Biochemist: The target is Campylobacter LptA, a periplasmic lipopolysaccharide transport protein, and the design is a 94-residue minibinder.

Target sequence: MLFFSLALVLYAGQIEVSASHFYADEKKGQNVLSGNVIVKHEKDILHSAKLTILTNENRKPTRYIASGKARFDIVLNGKNYKGSGDEFVYIVAQDTYEINGNAYIEELESGKKLFGDKIVVNRKENLYSVTSKQNQPARFVFDLEEK

Starting design: MVEELVELIREELDKDPRLKFSIDGDVERDPGGRPFLYVLVIFYLQEDMTSEDYEEAVDRIRAVARKFFAETGVPLRIRVEVELPAGSTLTVRQ

Co-folded model of the target and the binder:
């Protein structure tokens, strides 16, 4: 049995997206990609099950909403981070990433880890923040080992 | 011997009275069944401390751990957590 896999590659400004399926609703300004979604933005890479791209009346992207176990690798101020969350949002106007739900980020160089309900990465200011949820406190974690 | 490591870490952290923390240790085993010392440090976020202040505290813990290992040869692992109260936000500048 021959098995064919199709990957769609879309360019939207400085963002490249590959996925198996694409559906566009121009009336709603929605473009939905699904099936092994990979998003590249400069040095940043994201994997998810689904990506919804919201556009304005001029067909310009305003938000990229990745859902279904989003995993990412990003670079902020020359440092490498990896992480995950239920949803990953890029807000174009603010140049900001939001990681929503079971949010996690790790700085690879130090092994520093943050866990919380929401992580906001401000790329213009080279900073990130973590917010806690009631009854599930956010955690800033360091793992040290000598052997 | 884990109690000694815990007390060395506690003594180091007590030098900064802004730090509010709990510390405990036990002997754990890796997947191969080999023993190692395990210590858990939990910092409770203080309003007058930054993420850099906690990173400095972690560096001081690391120095204690390295010296302890150099002197004893005993494998060890330390987990340090900073707990944020519900609804609070910690900002890290890079």
């Amino acid at each position: 049995m021959l098995f064919f896999s199709l990957a769609l590659v879309l360019y939207a400004g400085q963002i490249e997206v590959s996925a198996s399926h694409f559906y566009a609703d121009e009336k709603k300004g929605q473009n939905v990609l699904s099936g092994n979604v990979i998003v590249k933005h400069e040095k940043d890479i994201l994997h998810s099950a689904k990506l919804t791209i919201l556009t304005n009346e001029n067909r310009k992207p305003t938000r990229y909403i990745a859902s279904g176990k989003a995993r990412f690798d990003i670079v902020l101020n020359g440092k490498n981070y990896k992480g995950s969350g239920d949803e990953f949002v890029y807000i174009v106007a603010q140049d900001t990433y939001e990681i929503n739900g079971n949010a996690y980020i790790e700085e690879l160089e130090s092994g520093k880890k943050l866990f919380g309900d929401k992580i906001v990465v401000n790329r213009k200011e080279n900073l990130y923040s973590v917010t806690s949820k009631q009854n599930q406190p956010a955690r800033f974690v360091f793992d040290l080992e000598e052997k | 011997m884990v109690e000694e490591l815990v007390e060395l870490i506690r003594e180091e952290l007590d030098k900064d009275p802004r730090l509010k923390f709990s510390i405990d240790g036990d002997v754990e085993r890796d997947p191969g069944g080999r023993p190692f010392l395990y210590v858990l440090v939990i910092f409770y976020l203080q309003e007058d401390m930054t993420s850099e202040d906690y990173e400095e505290a972690v560096d001081r813990i690391r120095a204690v751990a390295r010296k302890f290992f150099a002197e004893t040869g005993v494998p060890l692992r330390i987990r340090v957590e900073v707990e944020l109260p519900a609804g609070s936000t910690l900002t890290v500048r890079q």

Where do they meet?

Structural biologist: Mainly along two target strands. Binder strand 3 pairs with the target's stretch from Ala138 to Glu146, strand 4 pairs with Asn126 to Ser132, and helix 2 lies over the target's Phe142 and Leu144. Any residue numbered above 100 is the target's. Every structure and outcome here is computed, with no assay behind it.

Biochemist: Assume we introduce S88G. The binder's Ser88 makes backbone hydrogen bonds with the target's Ser132. Is binding predicted to drop?

Structural biologist: No, it's predicted to stay level. Glycine keeps those bonds, so the serine side chain seems dispensable. The start remains the working design.

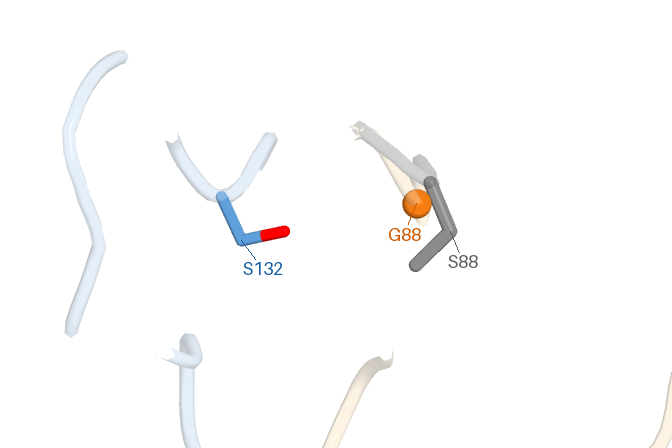
S88G beside the target's Ser132, with the old side chain gray, the new one orange and target residues blue. Throughout, dashed lines are the polar contacts of just the one model drawn; the text counts only contacts that most of the models share.

Biochemist: The binder's Arg79 touches Val141 and forms a salt bridge with Asp143, close to the like-charged Arg139. Does R79H help or hurt?

Structural biologist: Neither, by prediction, so it isn't kept. Histidine hydrogen-bonds to Asp143 instead. Losing the salt bridge and relieving the repulsion may roughly cancel.

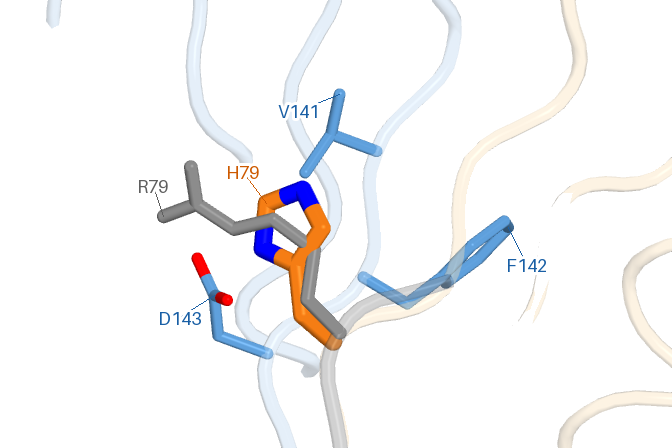
R79H with the target's Val141, Phe142 and Asp143.

Biochemist: The binder's Leu76 rests against Glu146 and pairs with its backbone. Judge the L76Y variant: does predicted binding drop?

Structural biologist: No, it holds steady. Tyrosine keeps those contacts and also reaches Glu145, but a ring against these charged side chains probably buries little. Leucine stays.

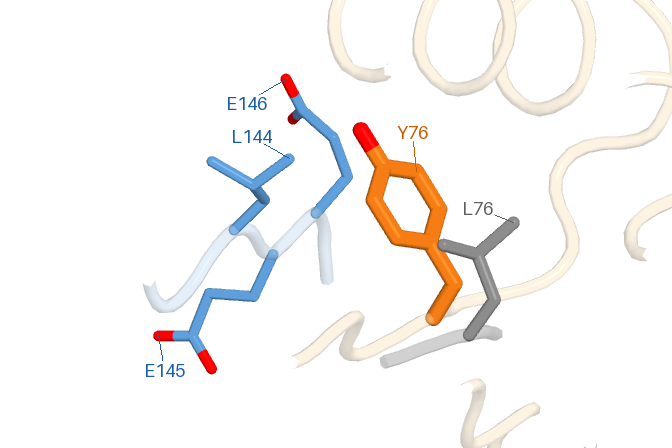
L76Y with the target's Leu144, Glu145 and Glu146.

Biochemist: In strand 4, Val92 pairs with the target's Tyr128 and touches its side chain. Would ordering V92I give me a better binder than I have now?

Structural biologist: Yes, a better predicted binder. Isoleucine keeps Tyr128 and reaches Leu114 and Phe140 too. Its extra carbon likely fills a hydrophobic hollow while preserving the branched shape that suits a strand. V92I joins the working design.

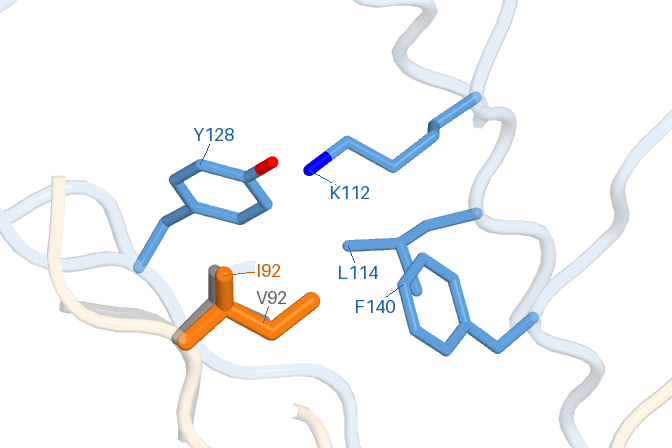
V92I with the target's Lys112, Leu114, Tyr128 and Phe140.

Biochemist: The binder's Gly87 hydrogen-bonds to Ser132 through its backbone. With G87N, is binding predicted to fall?

Structural biologist: No, it's predicted to stay about the same. The bonds persist, though the neighbouring Ala86 loses touch with Gln134. The asparagine side chain appears to add nothing, and glycine stays.

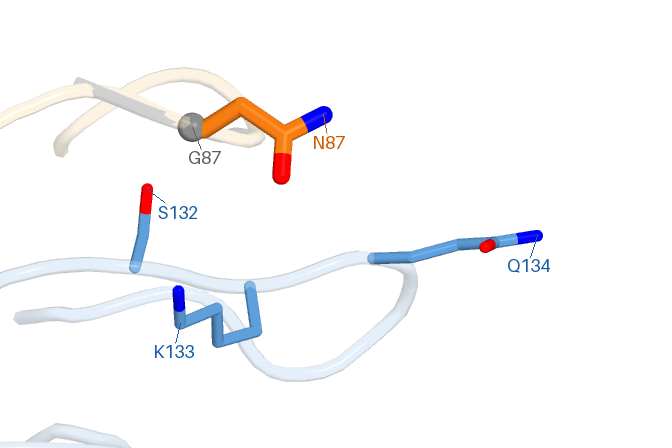
G87N with the target's Ser132, Lys133 and Gln134.

Biochemist: This step combines V58L and L76Y. The helix's Val58 sits against Phe142 and Leu144, and Leu76 against Glu146. Does the pair help or hurt?

Structural biologist: It hurts badly in the prediction, and neither edit is kept. The binder can't be placed reliably, so there are no new contacts to read. L76Y was tolerated earlier, which makes crowding by Leu58 a suspect, but V58L isn't tested alone.

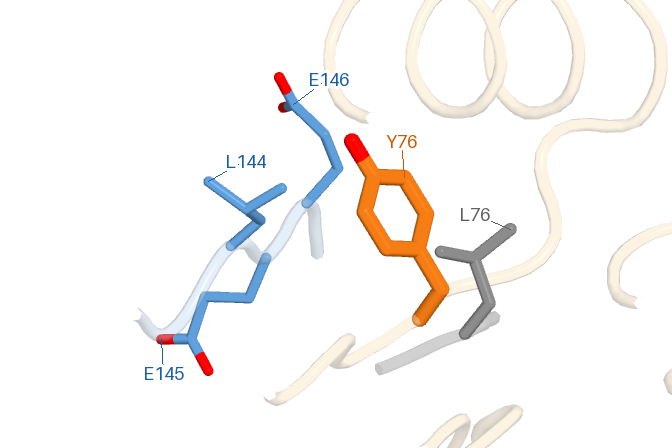
The L76Y edit of this pair, with the target's Leu144, Glu145 and Glu146.

Biochemist: Also on the helix, Ala65 only grazes the target's Glu146. Judge A65R: does predicted binding drop?

Structural biologist: Yes, steeply, and alanine stays. A salt bridge with Glu146 might look plausible, but no dependable bound arrangement emerges. Perhaps arginine lacks room there; the contacts can't tell us.

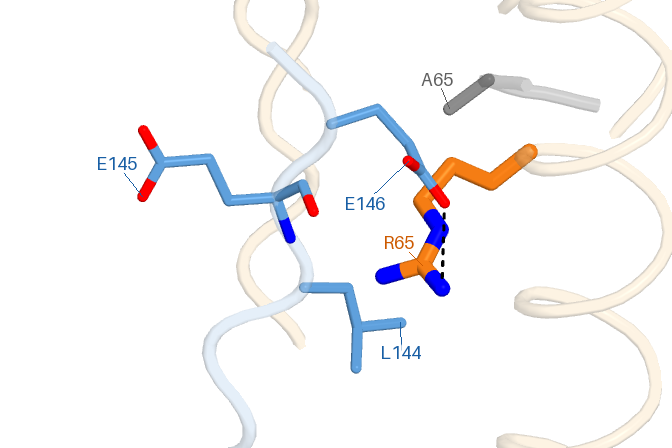
A65R with the target's Leu144, Glu145 and Glu146.

Biochemist: The binder's Ala86 touches Gln134, and Ser88 pairs with Ser132. Would ordering A86P with S88G give me a better binder?

Structural biologist: Yes, a better one as modelled, and both are carried forward. Pro86 still touches Gln134, while Gly88 makes a further backbone hydrogen bond to Ser132. Proline may stiffen the loop while glycine eases the backbone into place. S88G alone was neutral earlier, but A86P isn't isolated, so the credit goes to the pair.

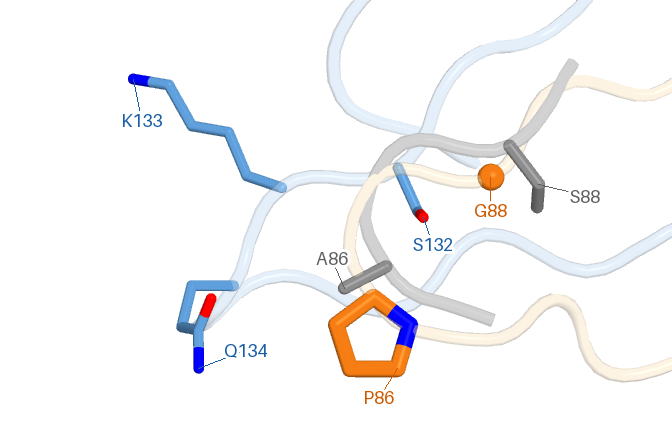
A86P and S88G with the target's Ser132, Lys133 and Gln134.

Biochemist: In strand 3, Val82 pairs with the target's Phe140 and lies against its ring. Assume we introduce V82E. Is binding predicted to drop?

Structural biologist: Yes, it's predicted to drop sharply, so valine stays. Glutamate still meets Phe140, but the binder's Glu55 loses Lys112 and Phe142, and its Ile78 loses Leu144. A longer side chain, and a charged one, probably fits this hydrophobic spot poorly and displaces its neighbours.

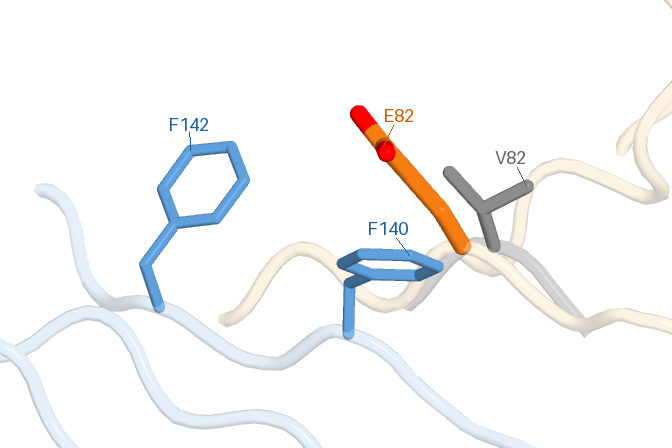
V82E with the target's Phe140 and Phe142.

Biochemist: The binder's Leu90 pairs with Val130 and also leans on Phe140. Does L90Y help or hurt?

Structural biologist: It hurts predicted binding and is set aside. Tyrosine keeps the pairing but loses Phe140, and the binder's Pro85, Gly87 and Gly88 give up hydrogen bonds to Ser132. The rigid ring likely can't settle where leucine does, and shifts the loop.

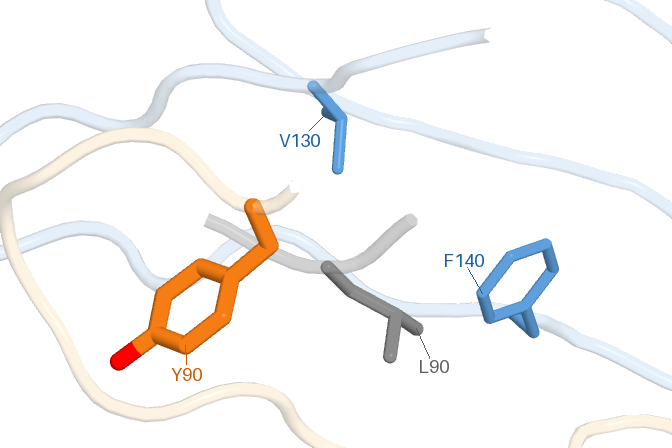
L90Y with the target's Val130 and Phe140.

Biochemist: At the end of strand 3, Leu84 pairs with and touches the target's Ala138. Judge L84I: does predicted binding drop?

Structural biologist: No, it climbs, and L84I enters the working design. Isoleucine keeps Ala138 and also touches Arg139. It branches at the beta carbon, right beside the backbone, which may steady the strand in its paired shape.

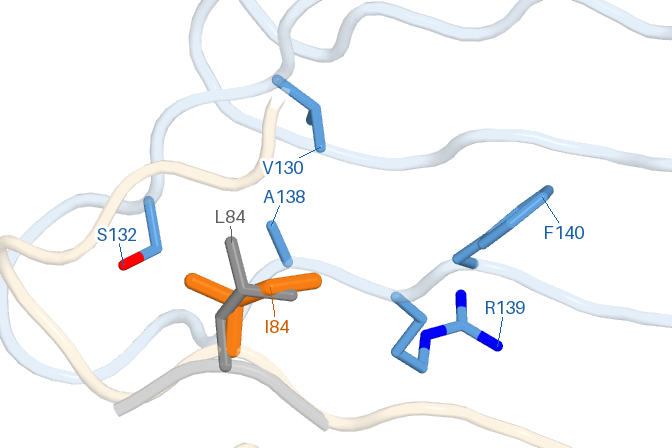
L84I with the target's Val130, Ser132, Ala138, Arg139 and Phe140.

Biochemist: The binder's Thr89 hydrogen-bonds to Thr131, while Ile92 pairs with Tyr128 and touches Leu114 and Phe140. Would ordering T89S with I92F give me a better binder?

Structural biologist: No, a far worse one by prediction, and neither is kept. Ser89 touches Thr131 without the hydrogen bond. Phe92 contacts Leu114, Tyr128 and Phe140, but the binder's Leu90 loses Phe140. Either the missing bond or the ring's bulk could be responsible; this step can't separate them.

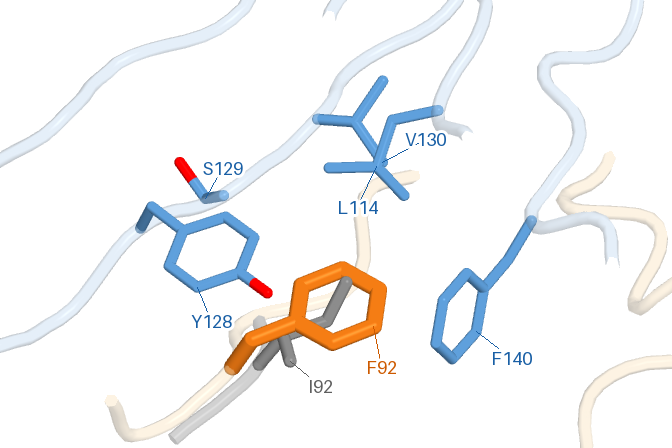
The I92F edit of this pair, with the target's Leu114, Tyr128, Ser129, Val130 and Phe140.

Biochemist: Back to the binder's Val82, against Phe140. With V82M, is binding predicted to fall?

Structural biologist: Yes, it's predicted to fall a long way, and valine stays. Methionine still touches Phe140, but the binder's Glu55 loses that ring, Val80 loses Phe142 and Ile84 loses Arg139. Since methionine is uncharged, charge can't be the whole story at this position. It seems to need a short, branched side chain.

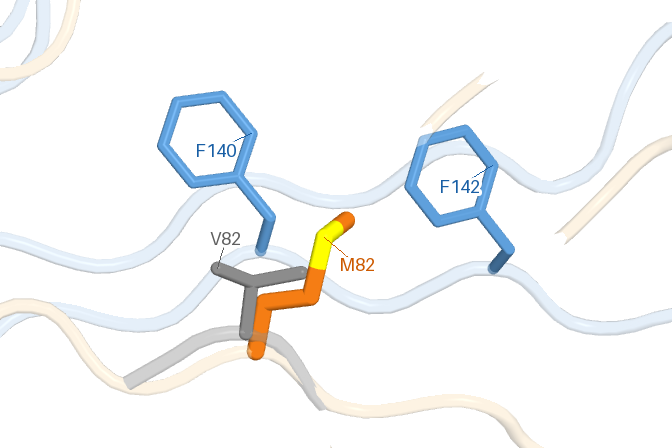
V82M with the target's Phe140 and Phe142.

Biochemist: Now I92F alone, replacing the isoleucine that touches the target's Leu114 and Phe140. Does it help or hurt?

Structural biologist: It hurts heavily in the model, so isoleucine stays. The ring touches Leu114, Tyr128 and Phe140, while the binder's Ile84 again loses Arg139. Phenylalanine probably overfills the hollow. This edit is enough to account for the pair's large loss, leaving the effect of T89S unknown.

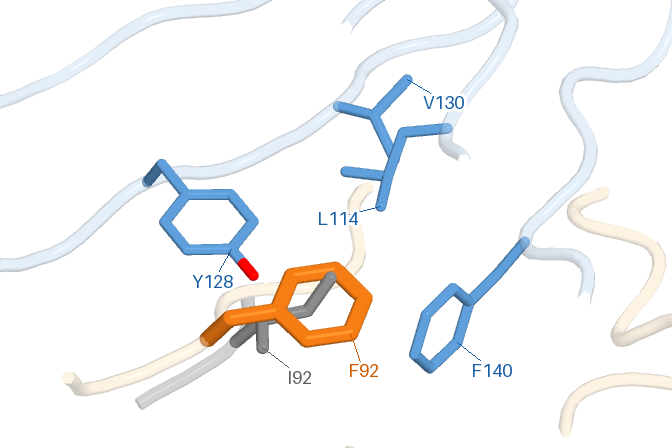
I92F with the target's Leu114, Tyr128, Val130 and Phe140.

Biochemist: The binder's Val80 pairs with Phe142 and sits against its ring. Judge V80Y: does predicted binding drop?

Structural biologist: Yes, it drops greatly, and the edit is discarded. Tyrosine spreads onto Asp143 and Leu144, but the helix's Val58 and Ile61 lose Leu144, and Glu55 loses Phe140. The ring likely wedges the helix away from the target, costing more than its own contacts return.

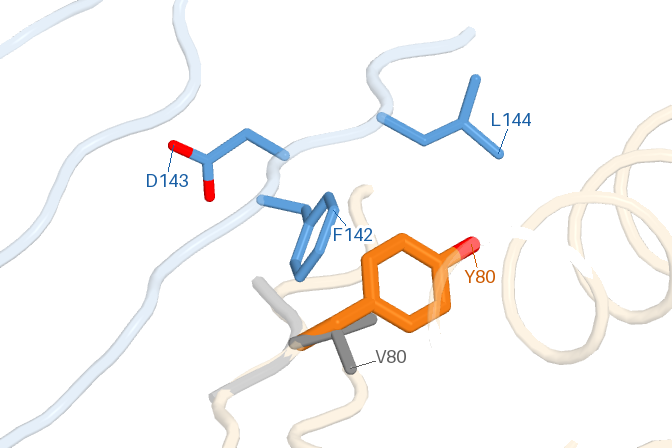
V80Y with the target's Phe142, Asp143 and Leu144.

Biochemist: The binder's Ile84 touches Ala138 and Arg139. Would ordering I84V give me a better binder?

Structural biologist: No, an equivalent predicted binder, so isoleucine stays. Valine keeps Ala138 but not Arg139, and the binder's Gln94 loses hydrogen bonds to the target's Tyr81 and Glu107. That suggests beta branching matters more here than reaching Arg139.

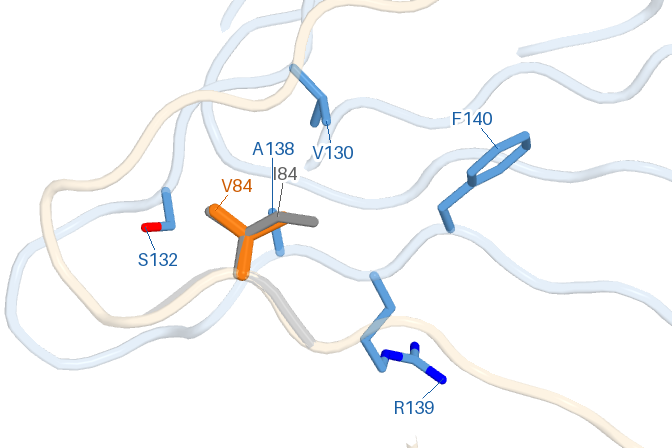
I84V with the target's Val130, Ser132, Ala138, Arg139 and Phe140.

Biochemist: Which design is best overall?

Structural biologist: The one carrying L84I, A86P, S88G and V92I. It is predicted to bind far better than the start, and its interface is modelled with confidence.

Final design: MVEELVELIREELDKDPRLKFSIDGDVERDPGGRPFLYVLVIFYLQEDMTSEDYEEAVDRIRAVARKFFAETGVPLRIRVEVEIPPGGTLTIRQ

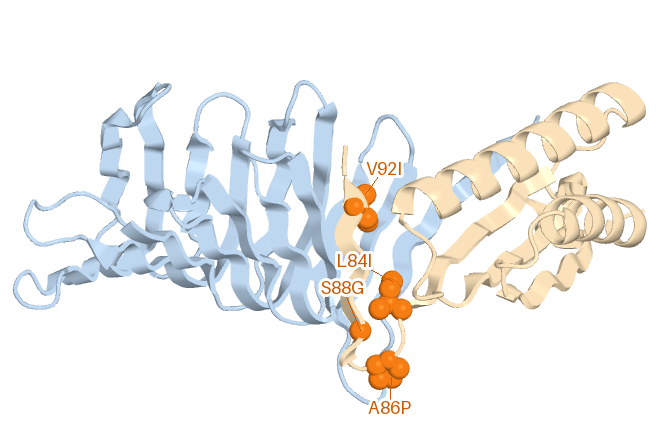
The whole final complex, with the target pale blue, the binder pale orange and side chains that differ from the start as orange spheres.

Biochemist: So what does this target want from a binder?

Structural biologist: The predictions favor two backbone-paired strands with closely fitted aliphatic side chains. On the binder, that means valine at 80 and 82 against the target's Phe142 and Phe140, isoleucine or valine at 84 by Ala138, leucine at 90 on Phe140, and isoleucine at 92 reaching Leu114 and Phe140. They also favor Pro86 together with Gly88 near the target's Ser132 and Gln134.

The binder's Val58, Ile61 and Ile78 cover Leu144, and salt bridges line the edges, such as binder Glu55 with Lys112 and binder Arg66 with Glu146, though their individual worth is untested. Binder positions 76, 79 and 87 each tolerate the substitution tried on its own.

The predictions disfavor aromatic rings at binder positions 80, 90 and 92, long side chains at 82, arginine at 65, and V58L combined with L76Y. A larger residue can gain contacts of its own and still weaken predicted binding, apparently by pushing its neighbours off the target.